The target is a SUKH-3 domain-containing protein from Clostridium.

Target sequence: MNEKSKEILKEAGWYEGRNIDIDDIVKFCEEGGYEVFPKAREFFKEFGDIIVKKDGYDYHIFNLKEVFAGRQYNGCLSKVIRKVIGEKVLLIGNIYGFMFDLYISESGKIYDDQAYLGENIYEAWDCILETLSTDEDRKRYLLWEEIGLKDAFWEAYNEVYYGDKLRERIINLQQEGLSNKDIAKAINMREEFVVKLATKNK

Starting nanobody, numbered sequentially along the chain: EVQLVESGGGVVQPGGSLRLSCVASRIDIEFRRFAWYRQTPGNQRDWLATIREGDSTYYADSVKGRFTVSRDNAKNTVYLQMNSLRPEDTALYYCRDGLDGYWGQGTLVTVSS

Computed backbone of the complex, before any changes:
């Protein structure tokens, strides 16, 4: 990570060689049903509990109890992103004023809800903290669409969150007389996905 | 294609209230997240409020206690209730789907005596 990102993190309580006790963080994640795999443990030891302020407000939050505000740990899009990239991910923080969650994969790659941010947290910090030039940021912060994963993401998202409810909606539209092609247009999905959901578990 | 249409903007006196609506099409809003932003000319869009999956809500300090984000899944609509409006709340207001990054065209709120 570049020197400007290091200065921002130092103001937020980071220092070179930081290694905090993570037992409470791990317990919180595990109580929510989520394993804290080695790359996530390394992240929390160095960056756990950090809060980066912008204009007096908590803008990037890596204190998980503050992210959840007394609620149980929840993996949010972890199951969706796992389906897209083929490896487990763990929610490690919140960025940009609660707009996006931040995730680390088992291999150490970094994602938010809509994008890939880097091969490791050190690359991702420069994107998160906006310390790159516009041209460099565009090469590093890559939306699902830009890496050819938009359809995979939305299919996984709908499968995890809409599952049986989306299938029921498709069946109801079929009963109303719509073709699967018309249903696909109405719900903004590929026809093949509509057919897949309509026939699942029959 | 996802479409978000904001409405409910207008001219109001200081201390007044407005309710903004964001009607979504081609998506079901129930399991998605949405945020409201505002923008004055020559400035970046400011985040105001977010409603997450499961209806958890979050607010910028500048609007906390005055603004409330909510949704009505049956109407496929996200709301921003704005109370105790001030002249500095004058802006173009946008809703955004947090997963696709789509923006509406915005609705203008003017707070003036």
């Amino acid at each position: 990570m570049n020197e400007k990102s290091k200065e921002i993190l130092k103001e937020a309580g980071w220092y070179e060689g930081r290694n905090i006790d993570i037992d409470d963080i791990v317990k919180f994640c595990e109580e929510g049903g989520y394993e804290v795999f080695p790359k996530a443990r390394e992240f929390f030891k160095e960056f756990g509990d950090i809060i980066v302020k912008k204009d007096g407000y908590d803008y990037h939050i890596f204190n998980l109890k503050e992210v959840f505000a007394g609620r149980q740990y929840n993996g949010c899009l972890s199951k969706v992103i796992r389906k897209v990239i083929g490896e487990k991910v763990l929610l490690i923080g919140n960025i940009y004023g609660f707009m996006f969650d931040l995730y680390i994969s088992e291999s150490g790659k970094i994602y938010d809800d809509q994008a890939y941010l880097g091969e490791n947290i050190y690359e991702a910090w420069d994107c998160i903290l906006e310390t790159l030039s516009t041209d460099e940021d565009r090469k590093r912060y890559l939306l699902w669409e830009e890496i050819g994963l938009k359809d995979a993401f939305w299919e996984a998202y709908n499968e995890v969150y809409y599952g049986d409810k989306l299938r029921e909606r498709i069946i109801n539209l079929q009963q109303e007389g719509l073709s699967n092609k018309d249903i696909a247009k109405a719900i903004n999905m590929r026809e093949e996905f509509v057919v897949k959901l309509a026939t699942k578990n029959k | 294609e996802v479409q978000l249409v904001e409405s409910g903007g207008g001219v109001v006196q200081p201390g007044g209230s407005l309710r903004l609506s964001c009607v979504a099409s081609r998506i079901d809003i129930e399991f998605r997240r949405f945020a409201w932003y505002r923008q004055t000319p020559g400035n970046q869009r400011d985040w105001l409020a977010t409603i997450r999956e499961g209806d958890s809500t979050y607010y910028a300090d500048s609007v906390k206690g005055r603004f409330t984000v909510s949704r009505d899944n049956a109407k496929n609509t996200v709301y921003l209730q704005m109370n105790s409006l001030r002249p500095e709340d004058t802006a173009l207001y946008y809703c955004r789907d947090g997963l696709d990054g789509y923006w509406g065209q915005g609705t203008l709120v003017t707070v003036s005596s």

Every structure and every effect on binding described here is computed, not measured.

The first design changes R to I at position 52 and D to E at position 100, and is expected to be a stronger binder. In CDR2, R52 forms a salt bridge with target D101 and a hydrogen bond to the backbone of target F98, whereas I52 only grazes target R71 and F98. In CDR3, the longer E100 reaches target W154, where D100 has no lasting partner. The pose also shifts: binder R33 trades its salt bridge with target D113 for contact with target M99, and binder Y58 engages target V67 and A69. Neither mutation can be credited alone, and both enter the working design.

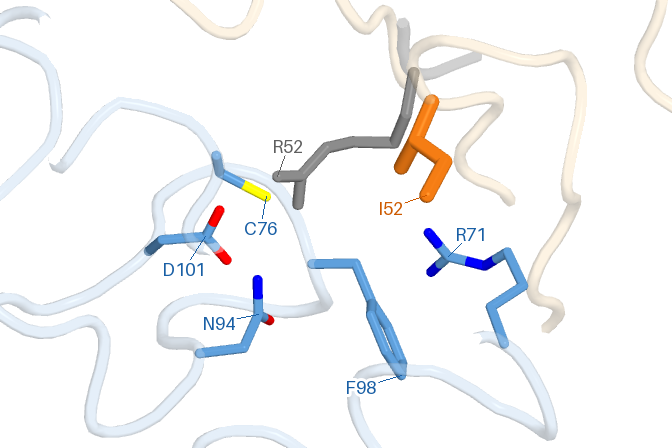
R to I at position 52, with the old side chain gray, the new one orange, and target residues including R71, F98 and D101 blue. Throughout, dashed lines are the polar contacts of just the one model drawn; the description keeps to bonds found in a majority of the models.

Changing G to F at position 98 in CDR3 is expected to hurt. The glycine lies at the edge of contact with target M99, F100 and D113. With phenylalanine the binder cannot be placed reliably, perhaps because a large, wholly nonpolar ring fits poorly beside the aspartate.

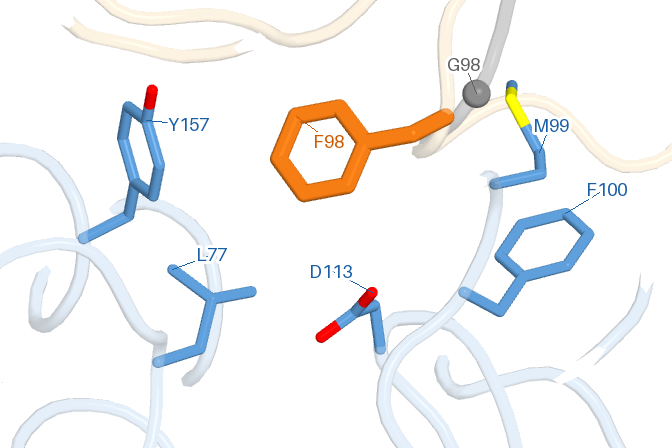
G to F at position 98, with target M99, F100 and D113.

The design with R to W at position 33 in CDR1 ranks far worse. The arginine pairs with target D101, donates a hydrogen bond to the backbone of target F98 and rests against target M99. Tryptophan yields no dependable pose, and both its bulk and the lost positive charge are plausible causes.

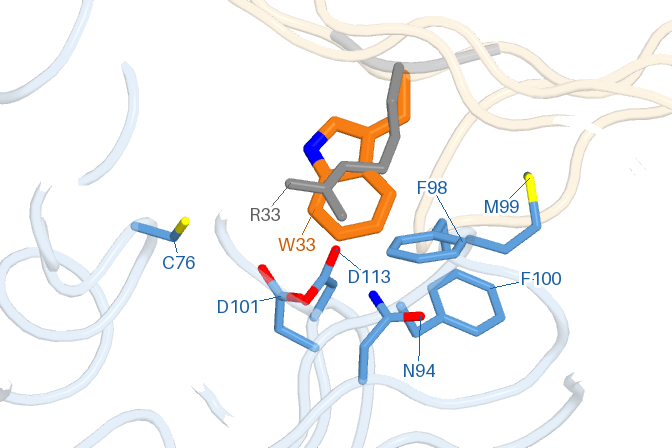
R to W at position 33, laid onto the earlier design's pose near target F98, M99, D101 and D113.

Mutating S to T at position 56 in CDR2 is predicted to weaken binding. Threonine keeps the hydrogen bond to target R71 and adds packing against it, so the local contacts do not explain the loss. Elsewhere, binder D46 comes close to target D55, and their repulsion may contribute.

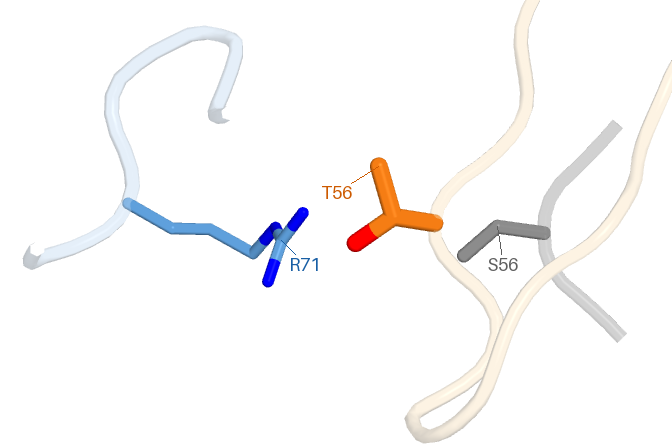
S to T at position 56, beside target R71.

With R to K at position 96 in CDR3, the design is inferior by the score. Lysine keeps the charge and packs against target M99, which the arginine only brushes. However, binder R33 loses its own contact with that methionine, and binder Y58 leaves target A69. These losses may outweigh the local gain.

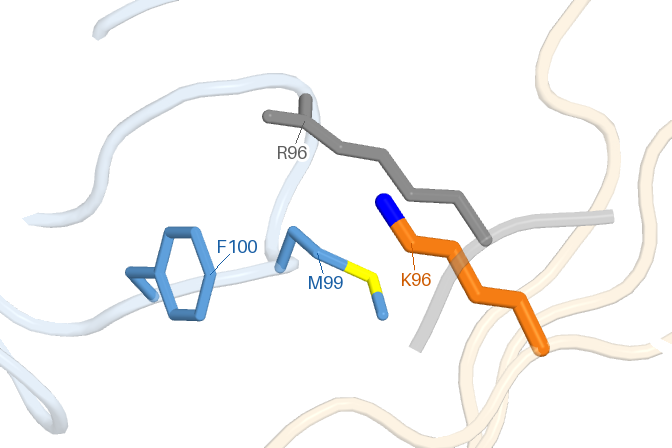
R to K at position 96, with target M99 and F100.

Combining D to N at position 97 with L to V at position 99, both in CDR3, is expected to hurt greatly. Binder D97 hardly meets target M99, but L99 nestles against the target's aromatic F153, W154 and Y157. No reliable complex emerges. Valine may be too short for that patch, though the lost charge at position 97 could also matter.

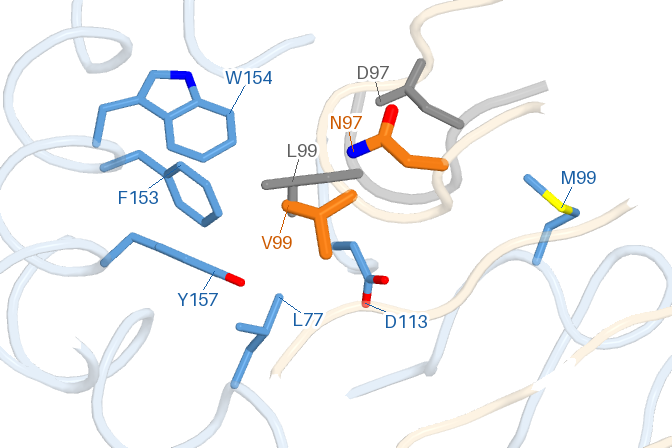
L to V at position 99 and D to N at position 97, with target M99, F153, W154 and Y157.

A change of F to Q at position 31 in CDR1 is expected to give a much weaker binder. The phenylalanine lays its ring against target Y161 and Y162 while its backbone hydrogen-bonds to target Y157. With glutamine the placement is uncertain. It could in principle make the same backbone bond, which points to the ring as the important loss.

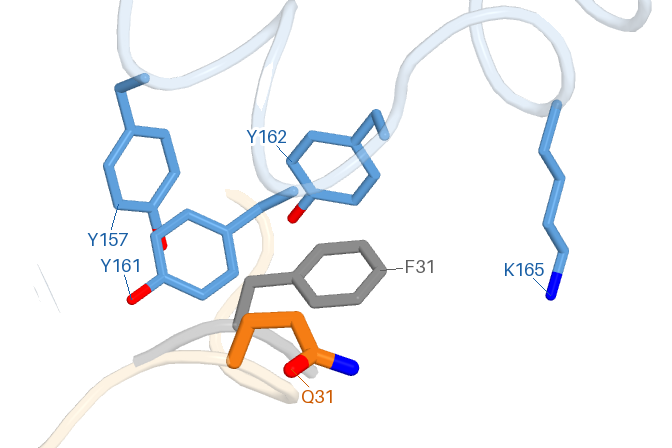
F to Q at position 31, with target Y157, Y161 and Y162.

Together, D to F at position 28 and Y to I at position 58 rank far worse. D28, in CDR1, only skims target Y162. Y58, in CDR2, hydrogen-bonds to the backbone of target V67 and leans on target A69 and F98. Isoleucine cannot supply that bond, but with paired mutations and no trustworthy pose, the cause stays open.

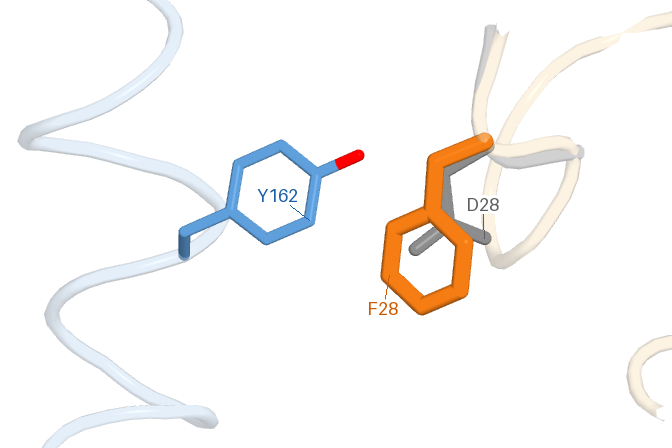
D to F at position 28, overlaid on the earlier design's pose beside target Y162.

Mutating G to H at position 98 is predicted to strengthen binding, and it joins the working design. Histidine packs against target M99, F100 and D113, which glycine scarcely reaches. Being smaller and more polar than phenylalanine, it may better suit a site that mixes hydrophobic groups with an acid. Binder R33 regains its salt bridge to target D113, though it also nears the positive target R71. Binder I52 settles against that arginine, while binder S56 loses its hydrogen bond to it and Y58 loosens its hold on target V67 and A69.

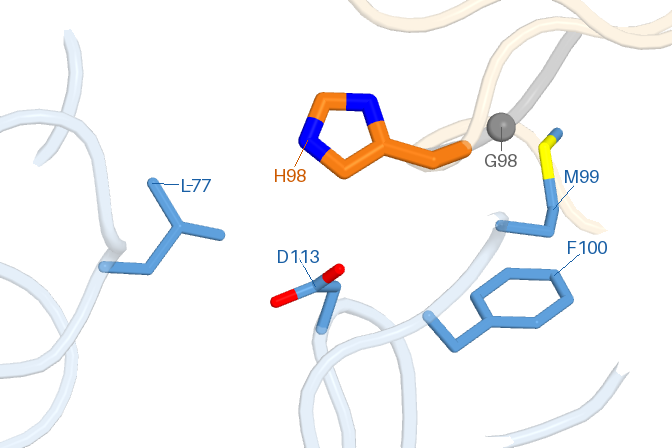
G to H at position 98, with target L77, M99, F100 and D113.

The design carrying E to R at position 30 and Y to R at position 58 is superior by the score, and both mutations are kept. In CDR1, R30 just reaches target Y162, where E30 has no stable contact. R58 does what the tyrosine does in the preceding working design, bonding to the backbone of target A69 and lying against target F98. The clearer gains are elsewhere: binder V2 meets target R190, binder R26 meets target M189, and binder I27 forms a backbone-to-backbone hydrogen bond with target N188. Which mutation brings this about is unresolved.

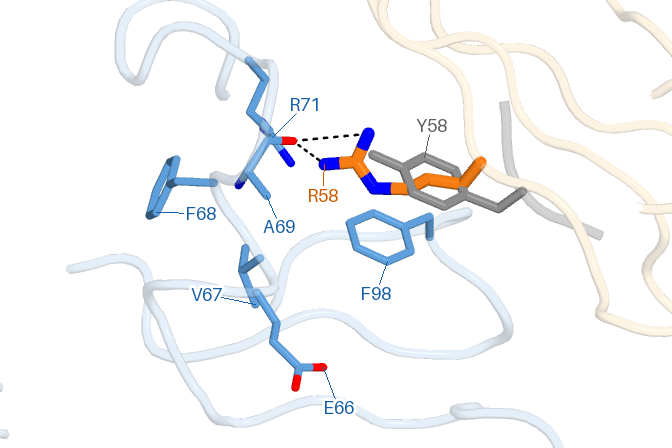
Y to R at position 58, with target E66, A69, R71 and F98.

Changing R to Y at position 30 along with R to T at position 96 is expected to hurt. Binder Y30 finds no consistent partner, and the short T96 gives up most of the arginine's contact with target M99. Binder V2 and R26 also come away from target K185, M189 and R190. Either mutation could be responsible.

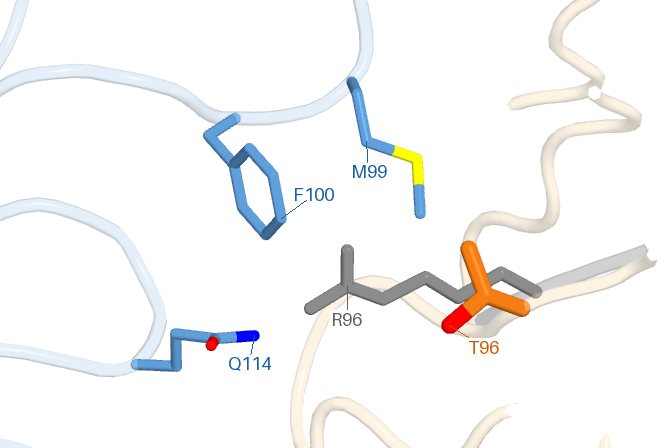
R to T at position 96, with target M99, F100 and Q114.

Mutating E to Q at both positions 53 and 100 is predicted to weaken binding sharply. E53, in CDR2, sits against target G75, while E100 contacts target W154 and forms a salt bridge with target R190. The variant has no well-defined pose. Because glutamine nearly preserves the shape, lost negative charge is the likely cause, at one site or both.

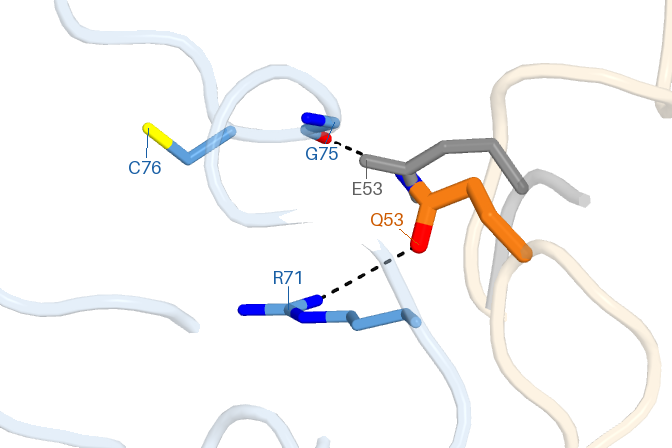
E to Q at position 53, with target R71, G75 and C76.

A design with L to I at position 99 ranks far worse. Isoleucine still touches target F153, W154 and Y157, but exchanges target D113 for L77, and binder V2 and R26 lose their packing on target K185, M189 and R190. Branching closer to the backbone may alter how the whole nanobody sits.

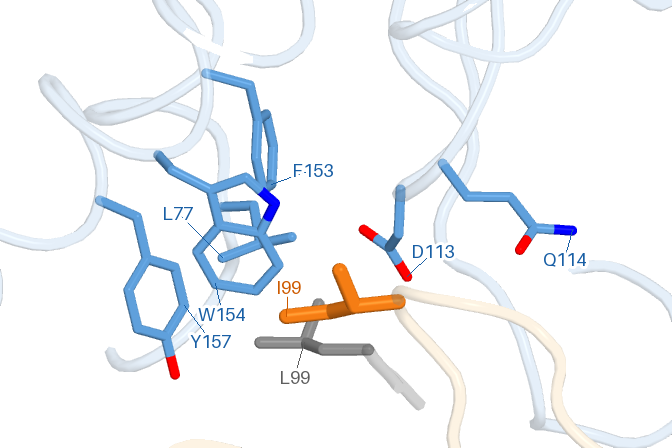
L to I at position 99, with target L77, D113, F153, W154 and Y157.

Pairing F to N at position 31 with L to I at position 99 is expected to make a much weaker binder. Asparagine removes the ring that rests on target Y161 and Y162, and no convincing binding mode is found. Since the isoleucine is very costly alone, the asparagine's share cannot be separated.

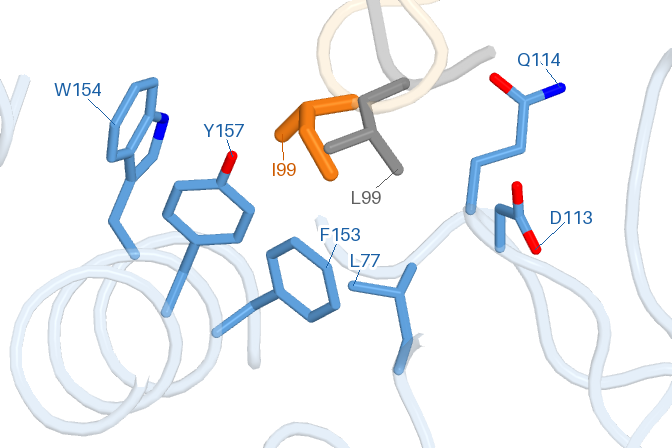
L to I at position 99, among target D113, F153, W154 and Y157.

Changing R to K at position 33 is expected to help, and the working design takes it up. Lysine retains the salt bridges to target D101 and D113, remains near target R71, and drops the packing on target M99. The contacts show no obvious gain, though a more compact charged group may fit better between the acids.

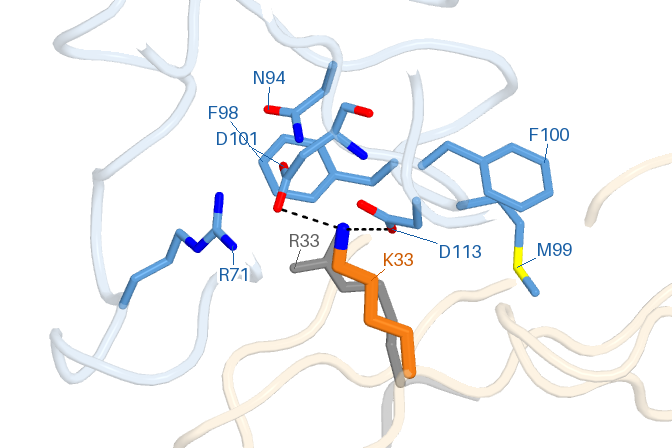
R to K at position 33, with target R71, M99, D101 and D113.

With G to S at position 54 and L to F at position 99, the design is far inferior by the score. G54, in CDR2, makes no persistent contact, whereas L99 fits against target D113, F153, W154 and Y157. The variant's placement is unreliable. Phenylalanine may overfill the leucine's site, or serine may disturb a loop shape that depends on glycine.

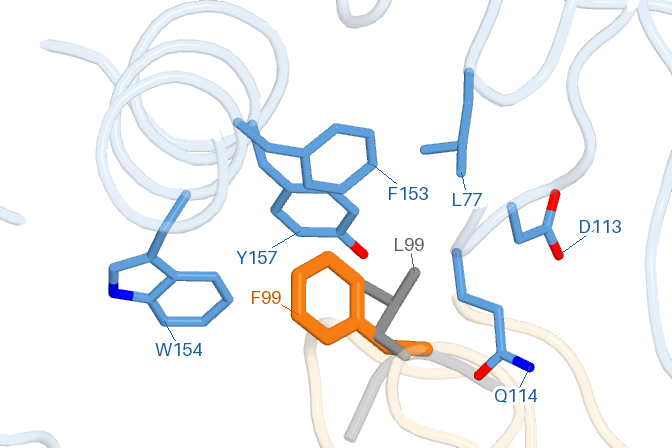
L to F at position 99, with target D113, F153, W154 and Y157.

The best design overall ranks far better than the start. It carries E to R at position 30, R to K at 33, R to I at 52, Y to R at 58, G to H at 98 and D to E at 100.

Final sequence: EVQLVESGGGVVQPGGSLRLSCVASRIDIRFRKFAWYRQTPGNQRDWLATIIEGDSTRYADSVKGRFTVSRDNAKNTVYLQMNSLRPEDTALYYCRDHLEGYWGQGTLVTVSS

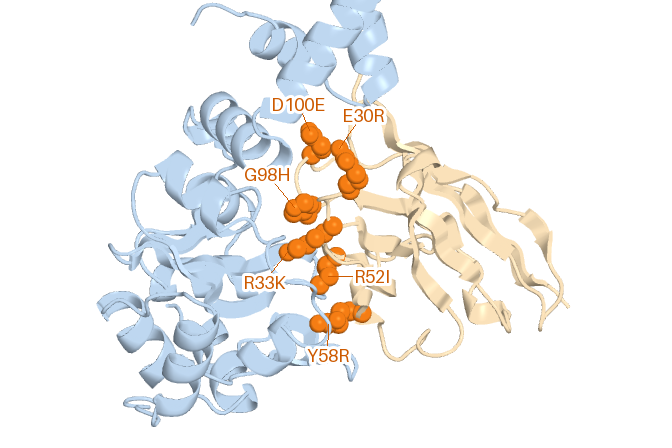
The whole final complex, with the target pale blue, the binder pale orange and the side chains that differ from the start as orange spheres.

The predictions favor a binder that fits closely against the target's aromatic residues and puts a positive charge by target D101 and D113. That means leucine at binder position 99 against target F153, W154 and Y157, phenylalanine at position 31 against target Y161 and Y162, and lysine in preference to arginine at position 33. At position 98, facing target M99, F100 and D113, histidine is favored over glycine and phenylalanine.

Support is less direct for binder E100 by target W154 and R190, for I52 and R58 around target F98, and for R30 at the rim, since each arrives with another mutation. Contacts from binder V2 and R26 to the target stretch from K185 to R190 also appear worth preserving.

The predictions argue against tryptophan at binder position 33, a polar amide at 31, and neutralizing positions 53 and 100 together. Even conservative swaps deserve caution: threonine at 56, lysine at 96 and especially isoleucine at 99 are all expected to weaken binding, although their local contacts look reasonable.